Q: What chemical problem does this site on steroid delta-isomerase from Bacteroidota pose?

A: It is a pocket lined with aromatic and aliphatic side chains, with polar groups inside and charges of both signs around the rim. A binder must fit the greasy surfaces while compensating the polar groups it strips of water. All structures and changes in binding here are computed, not measured.

Q: The target is: MAQESIETIAEKLAQEQLDAYNNRDADAFILPYAENVKVFNFPDQLLYEGRDEMYGLYGRMFSRTPDLHCKLVNRIVLGNTVIDQEEVTIRKEEPPMRAIAIYKIIDGKIAEVYFIRED

The starting design, an 85-residue minibinder, is: NKPLSKKGQKVKKQAQDLSKEFEKLEKMEPSEEIDKKIRKADKQYKQIMKNFKDPDFYSEVMNNDEGKDAYFDLKKKYSRLIPGR

Folding the sequences together gives this model.
Amino acid sequence: MAQESIETIAEKLAQEQLDAYNNRDADAFILPYAENVKVFNFPDQLLYEGRDEMYGLYGRMFSRTPDLHCKLVNRIVLGNTVIDQEEVTIRKEEPPMRAIAIYKIIDGKIAEVYFIRED
Amino acid sequence: NKPLSKKGQKVKKQAQDLSKEFEKLEKMEPSEEIDKKIRKADKQYKQIMKNFKDPDFYSEVMNNDEGKDAYFDLKKKYSRLIPGR
């Protein structure tokens, strides 16, 4: 079996967590991430680190946000990096939030995430 | 460290107060009542952040240590409560 490229692996991991997010499934959401994942507001503001912290934050947000849906607008894959342009519906009666998410894959897991949000 | 204008002082205070509210809400169990508070806080966040679309105001705040800290703390607390994908 031919070894998958790092780009194929990176895109698969980004897609797995997108699908889990859209199912509001915290157990599935954390699986693509490294145990010690670091998550930032771009460029360097640390928001949290670790899958345990992620599980709590996303579990609570998923529970209170039944209309949650992330539409993938565009995706760029370059080496170990995936950049997703997205529109996130938080509540149906409000316009979606426009955002960019940047994922860095290290050792077969998402190890770093950087968010840019339209405010 | 340049002093904030009257508007800058007001927006800093608003950001600091809202950051405390986000931090409190993050710790609470989901409920219909908490959802209403989050919706109100989210609206306040968007109102505050509109000020920073003016590049001159943004620059004023970034050149004051307390203003800068209030801005980034608010963004962090919001992002933790409504985490991105």

How do they meet?

A: The binder's second and fourth helices lie along the rim, and its C-terminal tail enters the pocket. Each variant edits the best binder so far, the incumbent.

Q: With Ser79 to Gln and Gly84 to Leu, how does predicted binding compare with the incumbent's?

A: It is worse. Position 79, in the fourth helix, loses its hydrogen bond to target Asn41. Leu84 adds packing in the pocket, but neighbouring Pro83 leaves target Tyr58 and Met61, so the extra bulk may displace the tail.

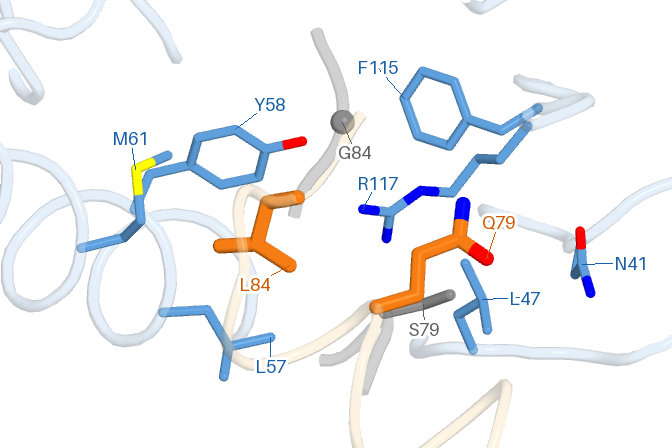
Ser79 to Gln and Gly84 to Leu near target Asn41, Tyr58 and Met61, with old side chains gray, new ones orange and target residues blue. In every panel, a dashed line is a polar contact in that particular model; a bond that most other predictions lack is treated as absent in the text.

Q: Should Ser79 to Gly with Pro83 to Thr bind worse?

A: Yes, worse by prediction. Gly79 gives up target Asn41 and Leu47, while Thr83 packs against target Ile90 and Met97 instead of Tyr58 and Met61. Both edits add flexibility, which may be costly.

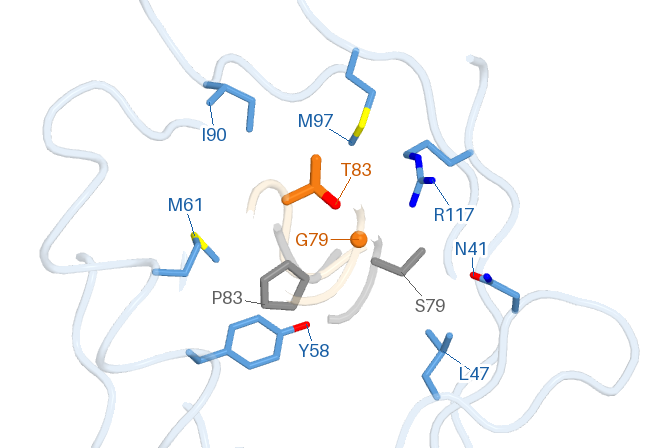
Ser79 to Gly and Pro83 to Thr, with target Asn41, Leu47, Tyr58 and Ile90.

Q: What would you expect Asp35 to Thr and Leu81 to Phe to do to binding?

A: Probably nothing. Asp35, in the second helix, only grazes target Arg64, and Thr35 has no lasting contact. Phe81 repeats leucine's packing and backbone hydrogen bond with that arginine.

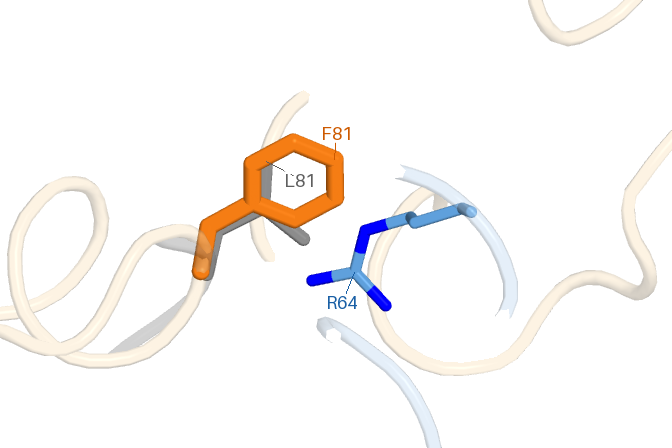
Leu81 to Phe beside target Arg64.

Q: Is Met49 to Lys with Phe72 to Leu an improvement?

A: No, predicted binding is neither better nor worse. Lys49 forms no salt bridge with target Asp119, where methionine packed. Leu72 loses packing against target Gln45 but keeps the backbone hydrogen bond.

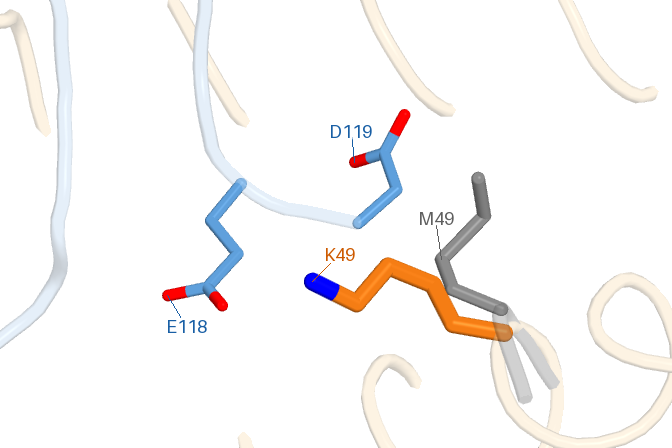
Met49 to Lys near target Glu118 and Asp119.

Q: Would Met49 to Tyr and Lys53 to Arg compromise the binder's hold?

A: Unlikely; the modelled hold stays the same. Tyr49 loses contact with target Asp119, as does binder Tyr45, and Arg53 merely brushes it, like the lysine. This edge seems to contribute little.

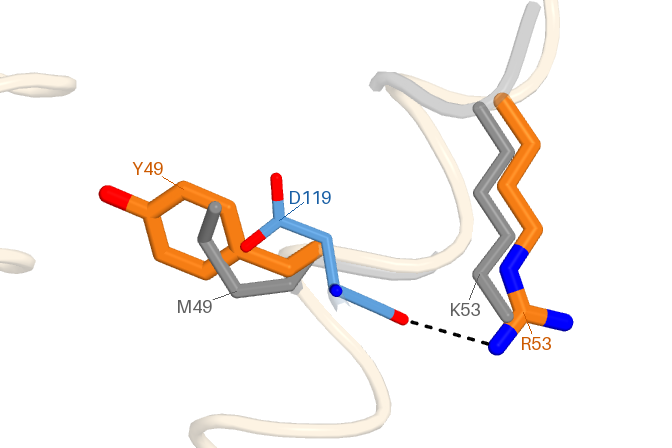
Met49 to Tyr and Lys53 to Arg near target Asp119.

Q: How does Phe72 to Ser with Ile82 to Lys compare?

A: It is predicted to bind worse. Ser72 trades packing for a hydrogen bond with target Gln45. Lys82, in the tail, loses isoleucine's packing against target Ile90 and backbone hydrogen bond to target Arg117. A positive charge plausibly suits neither neighbour, though the edits are not separated.

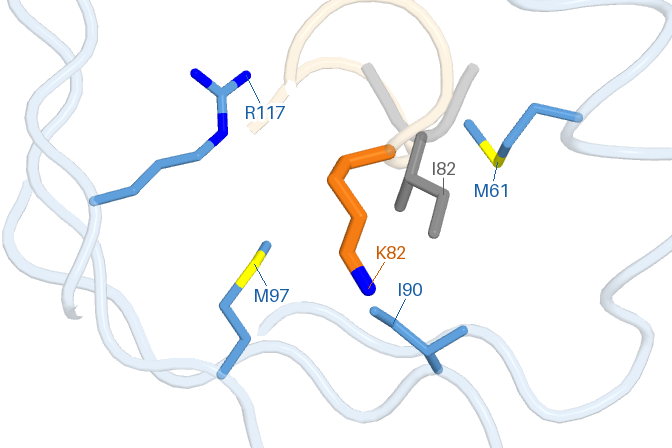
Ile82 to Lys, with target Ile90 and Arg117.

Q: Should Lys76 to His with Arg85 to Ile bind worse?

A: No, about the same in the prediction. His76 still packs against target Leu47. Arg85 reaches deep into the pocket, forming salt bridges with target Asp84 and Glu86 and hydrogen bonds with Gln17 and Tyr103. Ile85 replaces that network with greasy contacts to target Leu18, Tyr21, Phe29 and Val88, apparently a fair trade.

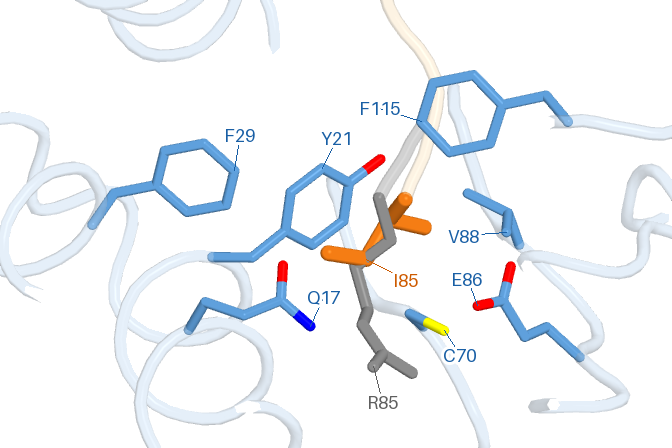
Arg85 to Ile among target Tyr21, Phe29, Glu86 and Val88.

Q: What do you expect from Arg85 to Ala alone?

A: It probably strengthens binding, and this variant becomes the incumbent. Ala85 packs against target Tyr21 and Cys70, while its backbone hydrogen-bonds to target Gln17, Glu86 and Tyr103. Burying arginine near target Arg75 may cost more than its salt bridges repay. Alanine avoids that while keeping backbone bonds that isoleucine lacks.

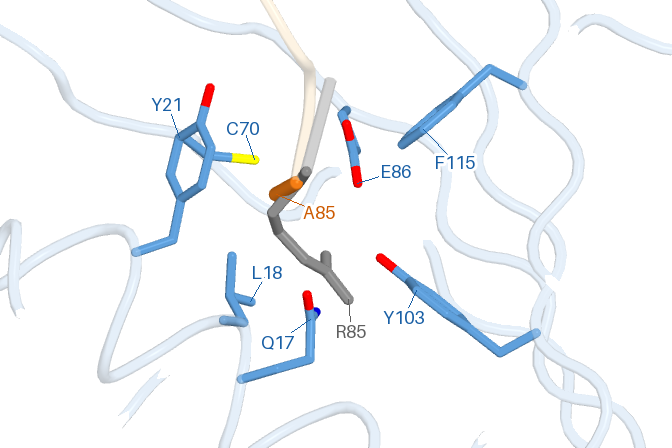
Arg85 to Ala among target Gln17, Tyr21, Cys70, Glu86 and Tyr103.

Q: Does Arg39 to His with Phe72 to Gln improve on that?

A: No, computed binding is level. In the second helix, His39 removes a repulsion with target Arg91 but swaps a salt bridge to target Glu93 for a hydrogen bond to Glu94. Gln72 retains the backbone bond to target Gln45.

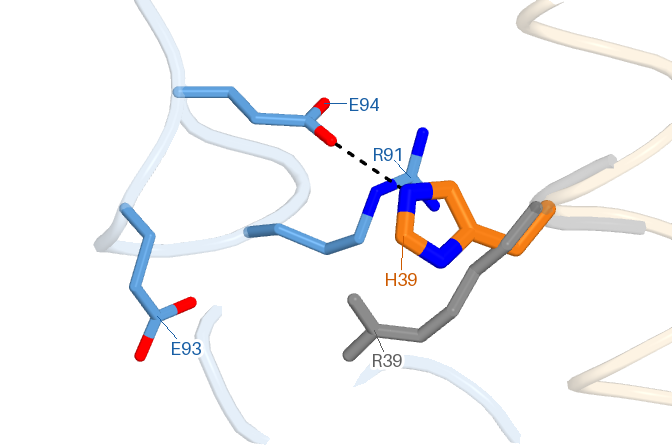
Arg39 to His, with target Arg91, Glu93 and Glu94.

Q: Would Phe72 to Trp and Leu81 to Trp loosen the hold?

A: Yes, that is the prediction. The tryptophans keep the old contacts with target Gln45 and Arg64, but binder Glu26 loses its packing against target Leu57 and trades its backbone bond to target Arg60 for a salt bridge. The bulk may shift the first helix.

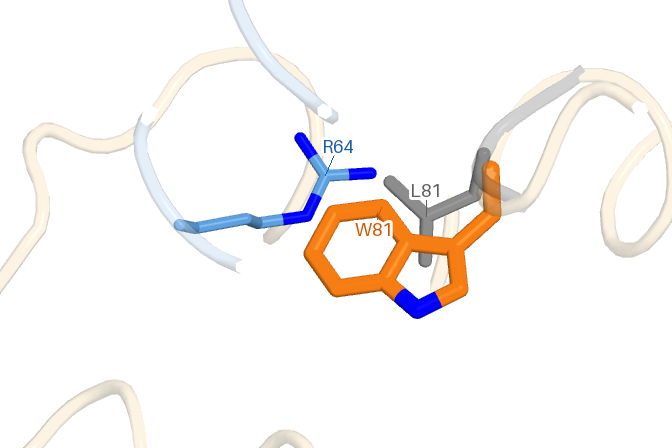
Leu81 to Trp beside target Arg64.

Q: How does Ile38 to Tyr with Tyr45 to Asn compare?

A: Its modelled binding is worse. Tyr38 still packs against target Arg64, Asn45 loses a faint touch on target Asp119, and binder Phe72 stops packing against target Gln45. These small changes do not clearly explain the loss.

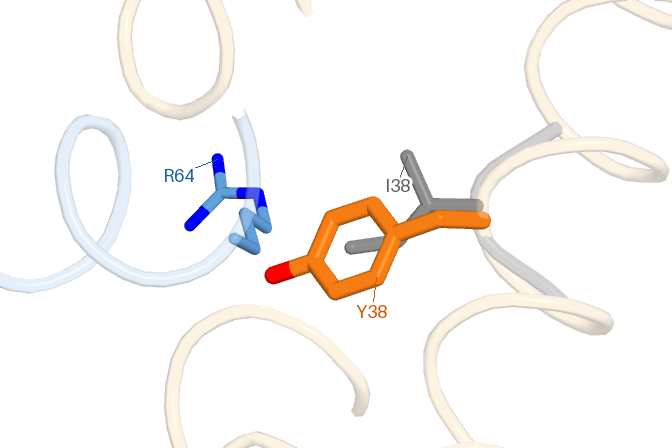
Ile38 to Tyr beside target Arg64.

Q: Should Asp35 to Glu with Ala85 to Gly bind worse?

A: No, it should bind about the same. Glu35 gains a salt bridge with target Arg91, while Gly85 loses packing against target Tyr21 and Cys70 and the backbone bond to Glu86. A gain and a loss may cancel.

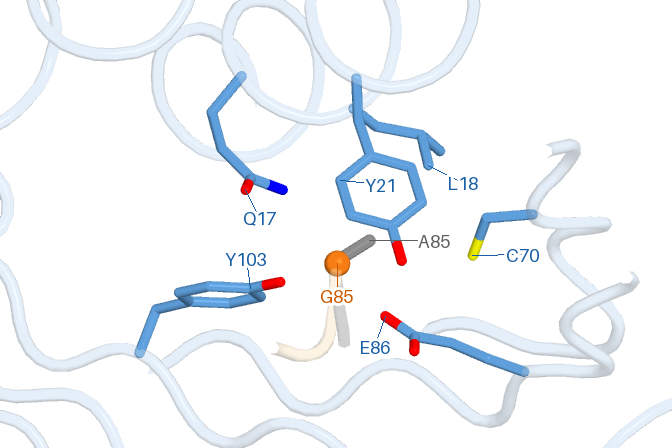
Ala85 to Gly among target Tyr21, Cys70 and Glu86.

Q: What would Asp35 to Ala and Arg39 to Pro do?

A: Probably nothing to predicted binding. Ala35 gives up only a marginal contact. Pro39 still packs against target Arg91, shedding both the repulsion there and the salt bridge to target Glu93.

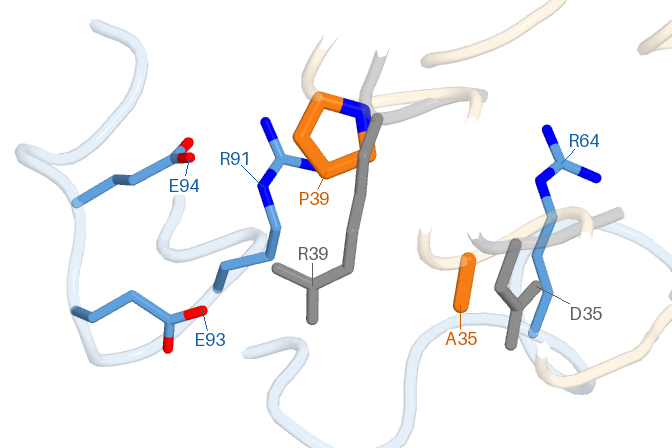
Asp35 to Ala and Arg39 to Pro, with target Arg64, Arg91 and Glu93.

Q: Is Pro83 to Val with Ala85 to Met an improvement?

A: No, a predicted regression. Val83 leaves target Tyr21, Tyr58 and Met61 for Met97. Met85 abandons alanine's hydrogen bonds and lies against target Phe115 and Arg117. The tail is reseated, and either edit could be responsible.

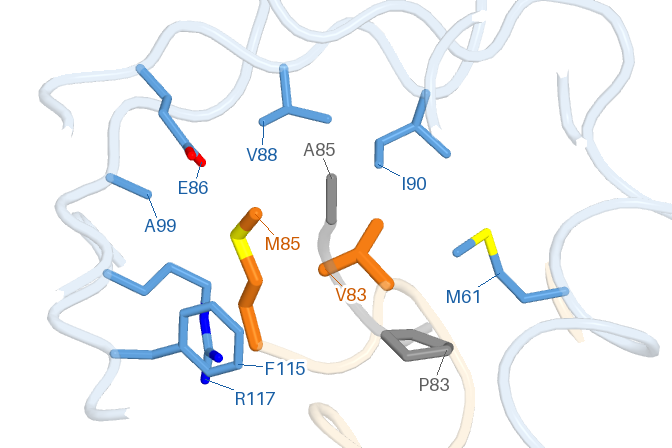
Pro83 to Val and Ala85 to Met near target Met61, Glu86, Phe115 and Arg117, with the old binder laid onto the new pose.

Q: Would Arg39 to His and Tyr78 to Ile compromise the hold?

A: Unlikely; the predicted hold tightens, making this the incumbent. Ile78, in the fourth helix, packs against target Arg117, which tyrosine hardly reached. His39 hydrogen-bonds to target Arg91 instead of repelling it, and binder Asp35 takes over from Asp42 in the salt bridge to that arginine. His39 brought no gain alongside Gln72, hinting that Ile78 matters, but it is never tried alone.

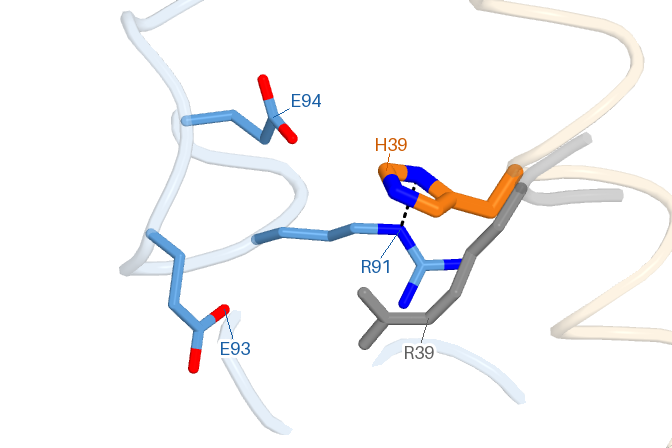
Arg39 to His, with target Arg91, Glu93 and Glu94.

Q: How does Phe72 to Tyr with Leu81 to Thr compare?

A: It binds comparably in the model. Tyr72 loses packing against target Gln45, but the backbone hydrogen bonds from 72 to that glutamine and from 81 to target Arg64 survive. Such bonds need no particular side chain.

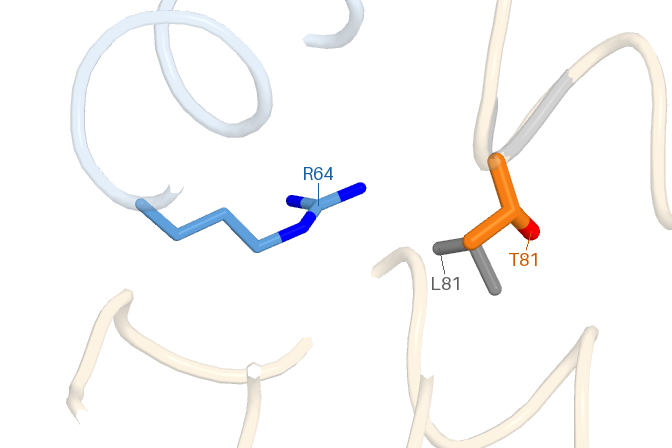
Leu81 to Thr beside target Arg64.

Q: Should Ile82 to Leu bind worse?

A: No, about the same is expected. Leu82 loses packing against target Ile90 but, unlike lysine, stays nonpolar and keeps the backbone bond to target Arg117.

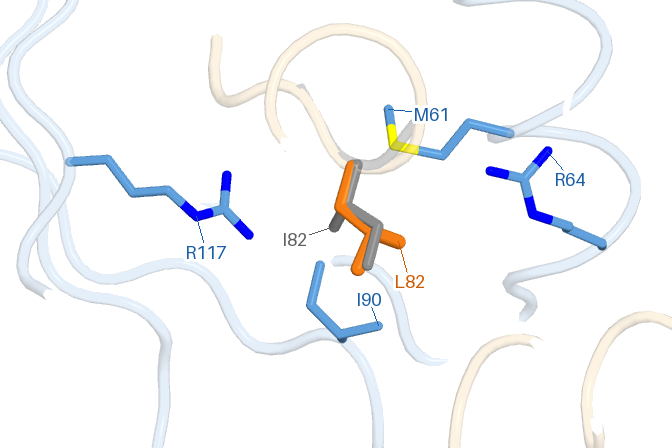
Ile82 to Leu, with target Ile90 and Arg117.

Q: What do you expect from Phe72 to Gln alone?

A: Probably no change in binding. The backbone bond to target Gln45 remains, so the ring's lost packing appears dispensable.

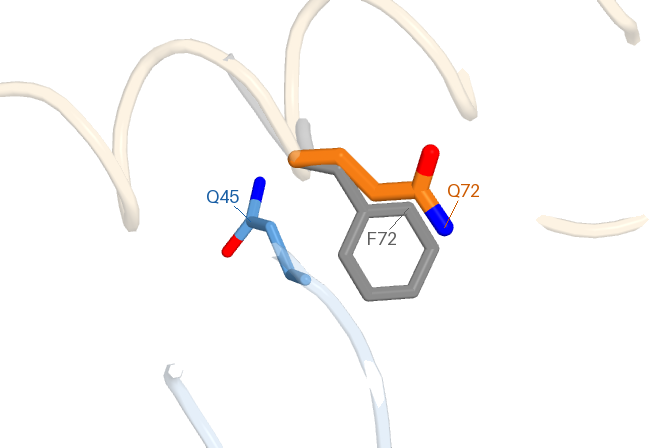
Phe72 to Gln beside target Gln45.

Q: Is Asp35 to Glu with Ile82 to Leu an improvement?

A: Yes, a predicted improvement, and both edits are kept. Glu35 holds the salt bridge to target Arg91, and binder Asp42 regains its own, although His39 loses its hydrogen bond there. Leu82 now packs against target Ile90. Since Leu82 alone changes little, the gain probably comes from the longer acid or from the combination.

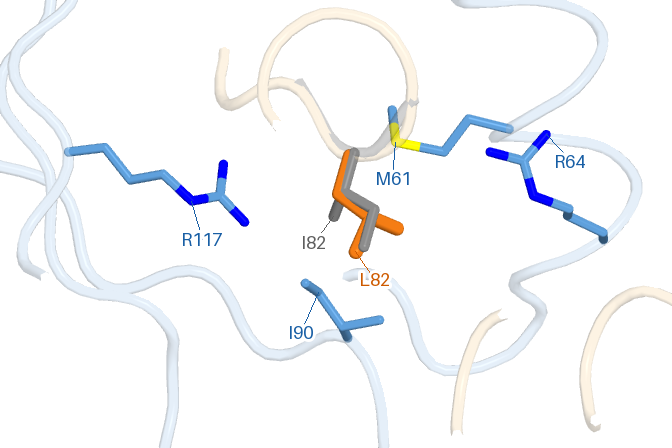
Ile82 to Leu, with target Ile90 and Arg117.

Q: Which design is best overall?

A: That last variant, carrying Asp35 to Glu, Arg39 to His, Tyr78 to Ile, Ile82 to Leu and Arg85 to Ala. It is predicted to bind far better than the start, with a confidently modelled interface.

Its sequence is: NKPLSKKGQKVKKQAQDLSKEFEKLEKMEPSEEIEKKIHKADKQYKQIMKNFKDPDFYSEVMNNDEGKDAYFDLKKKISRLLPGA

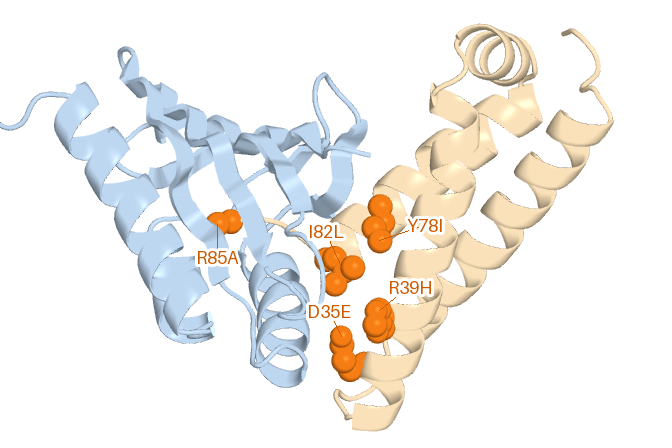
The final complex, with the target pale blue, the binder pale orange and side chains that differ from the start as orange spheres.

Q: What does this target want from a binder?

A: In the pocket, the predictions favor a compact tail: a nonpolar residue at 82 against target Ile90, then Pro83 and Gly84 by target Tyr58, and alanine at 85 with its backbone bonded to target Gln17, Glu86 and Tyr103. Position 85 gives the clearest lesson, since one edit isolates it.

On the rim, they favor acids at 35 and 42 and histidine at 39 around target Arg91, isoleucine at 78 against target Arg117, and serine at 79 for target Asn41. Binder Arg80, never edited, keeps its salt bridge to target Glu53. Positions 49, 72 and 81 tolerate variety.

They disfavor burying arginine at 85. On the less certain evidence of paired edits, they also argue against lysine at 82, replacing Ser79, Pro83 or Gly84, tryptophans at both 72 and 81, and Tyr38 together with Asn45.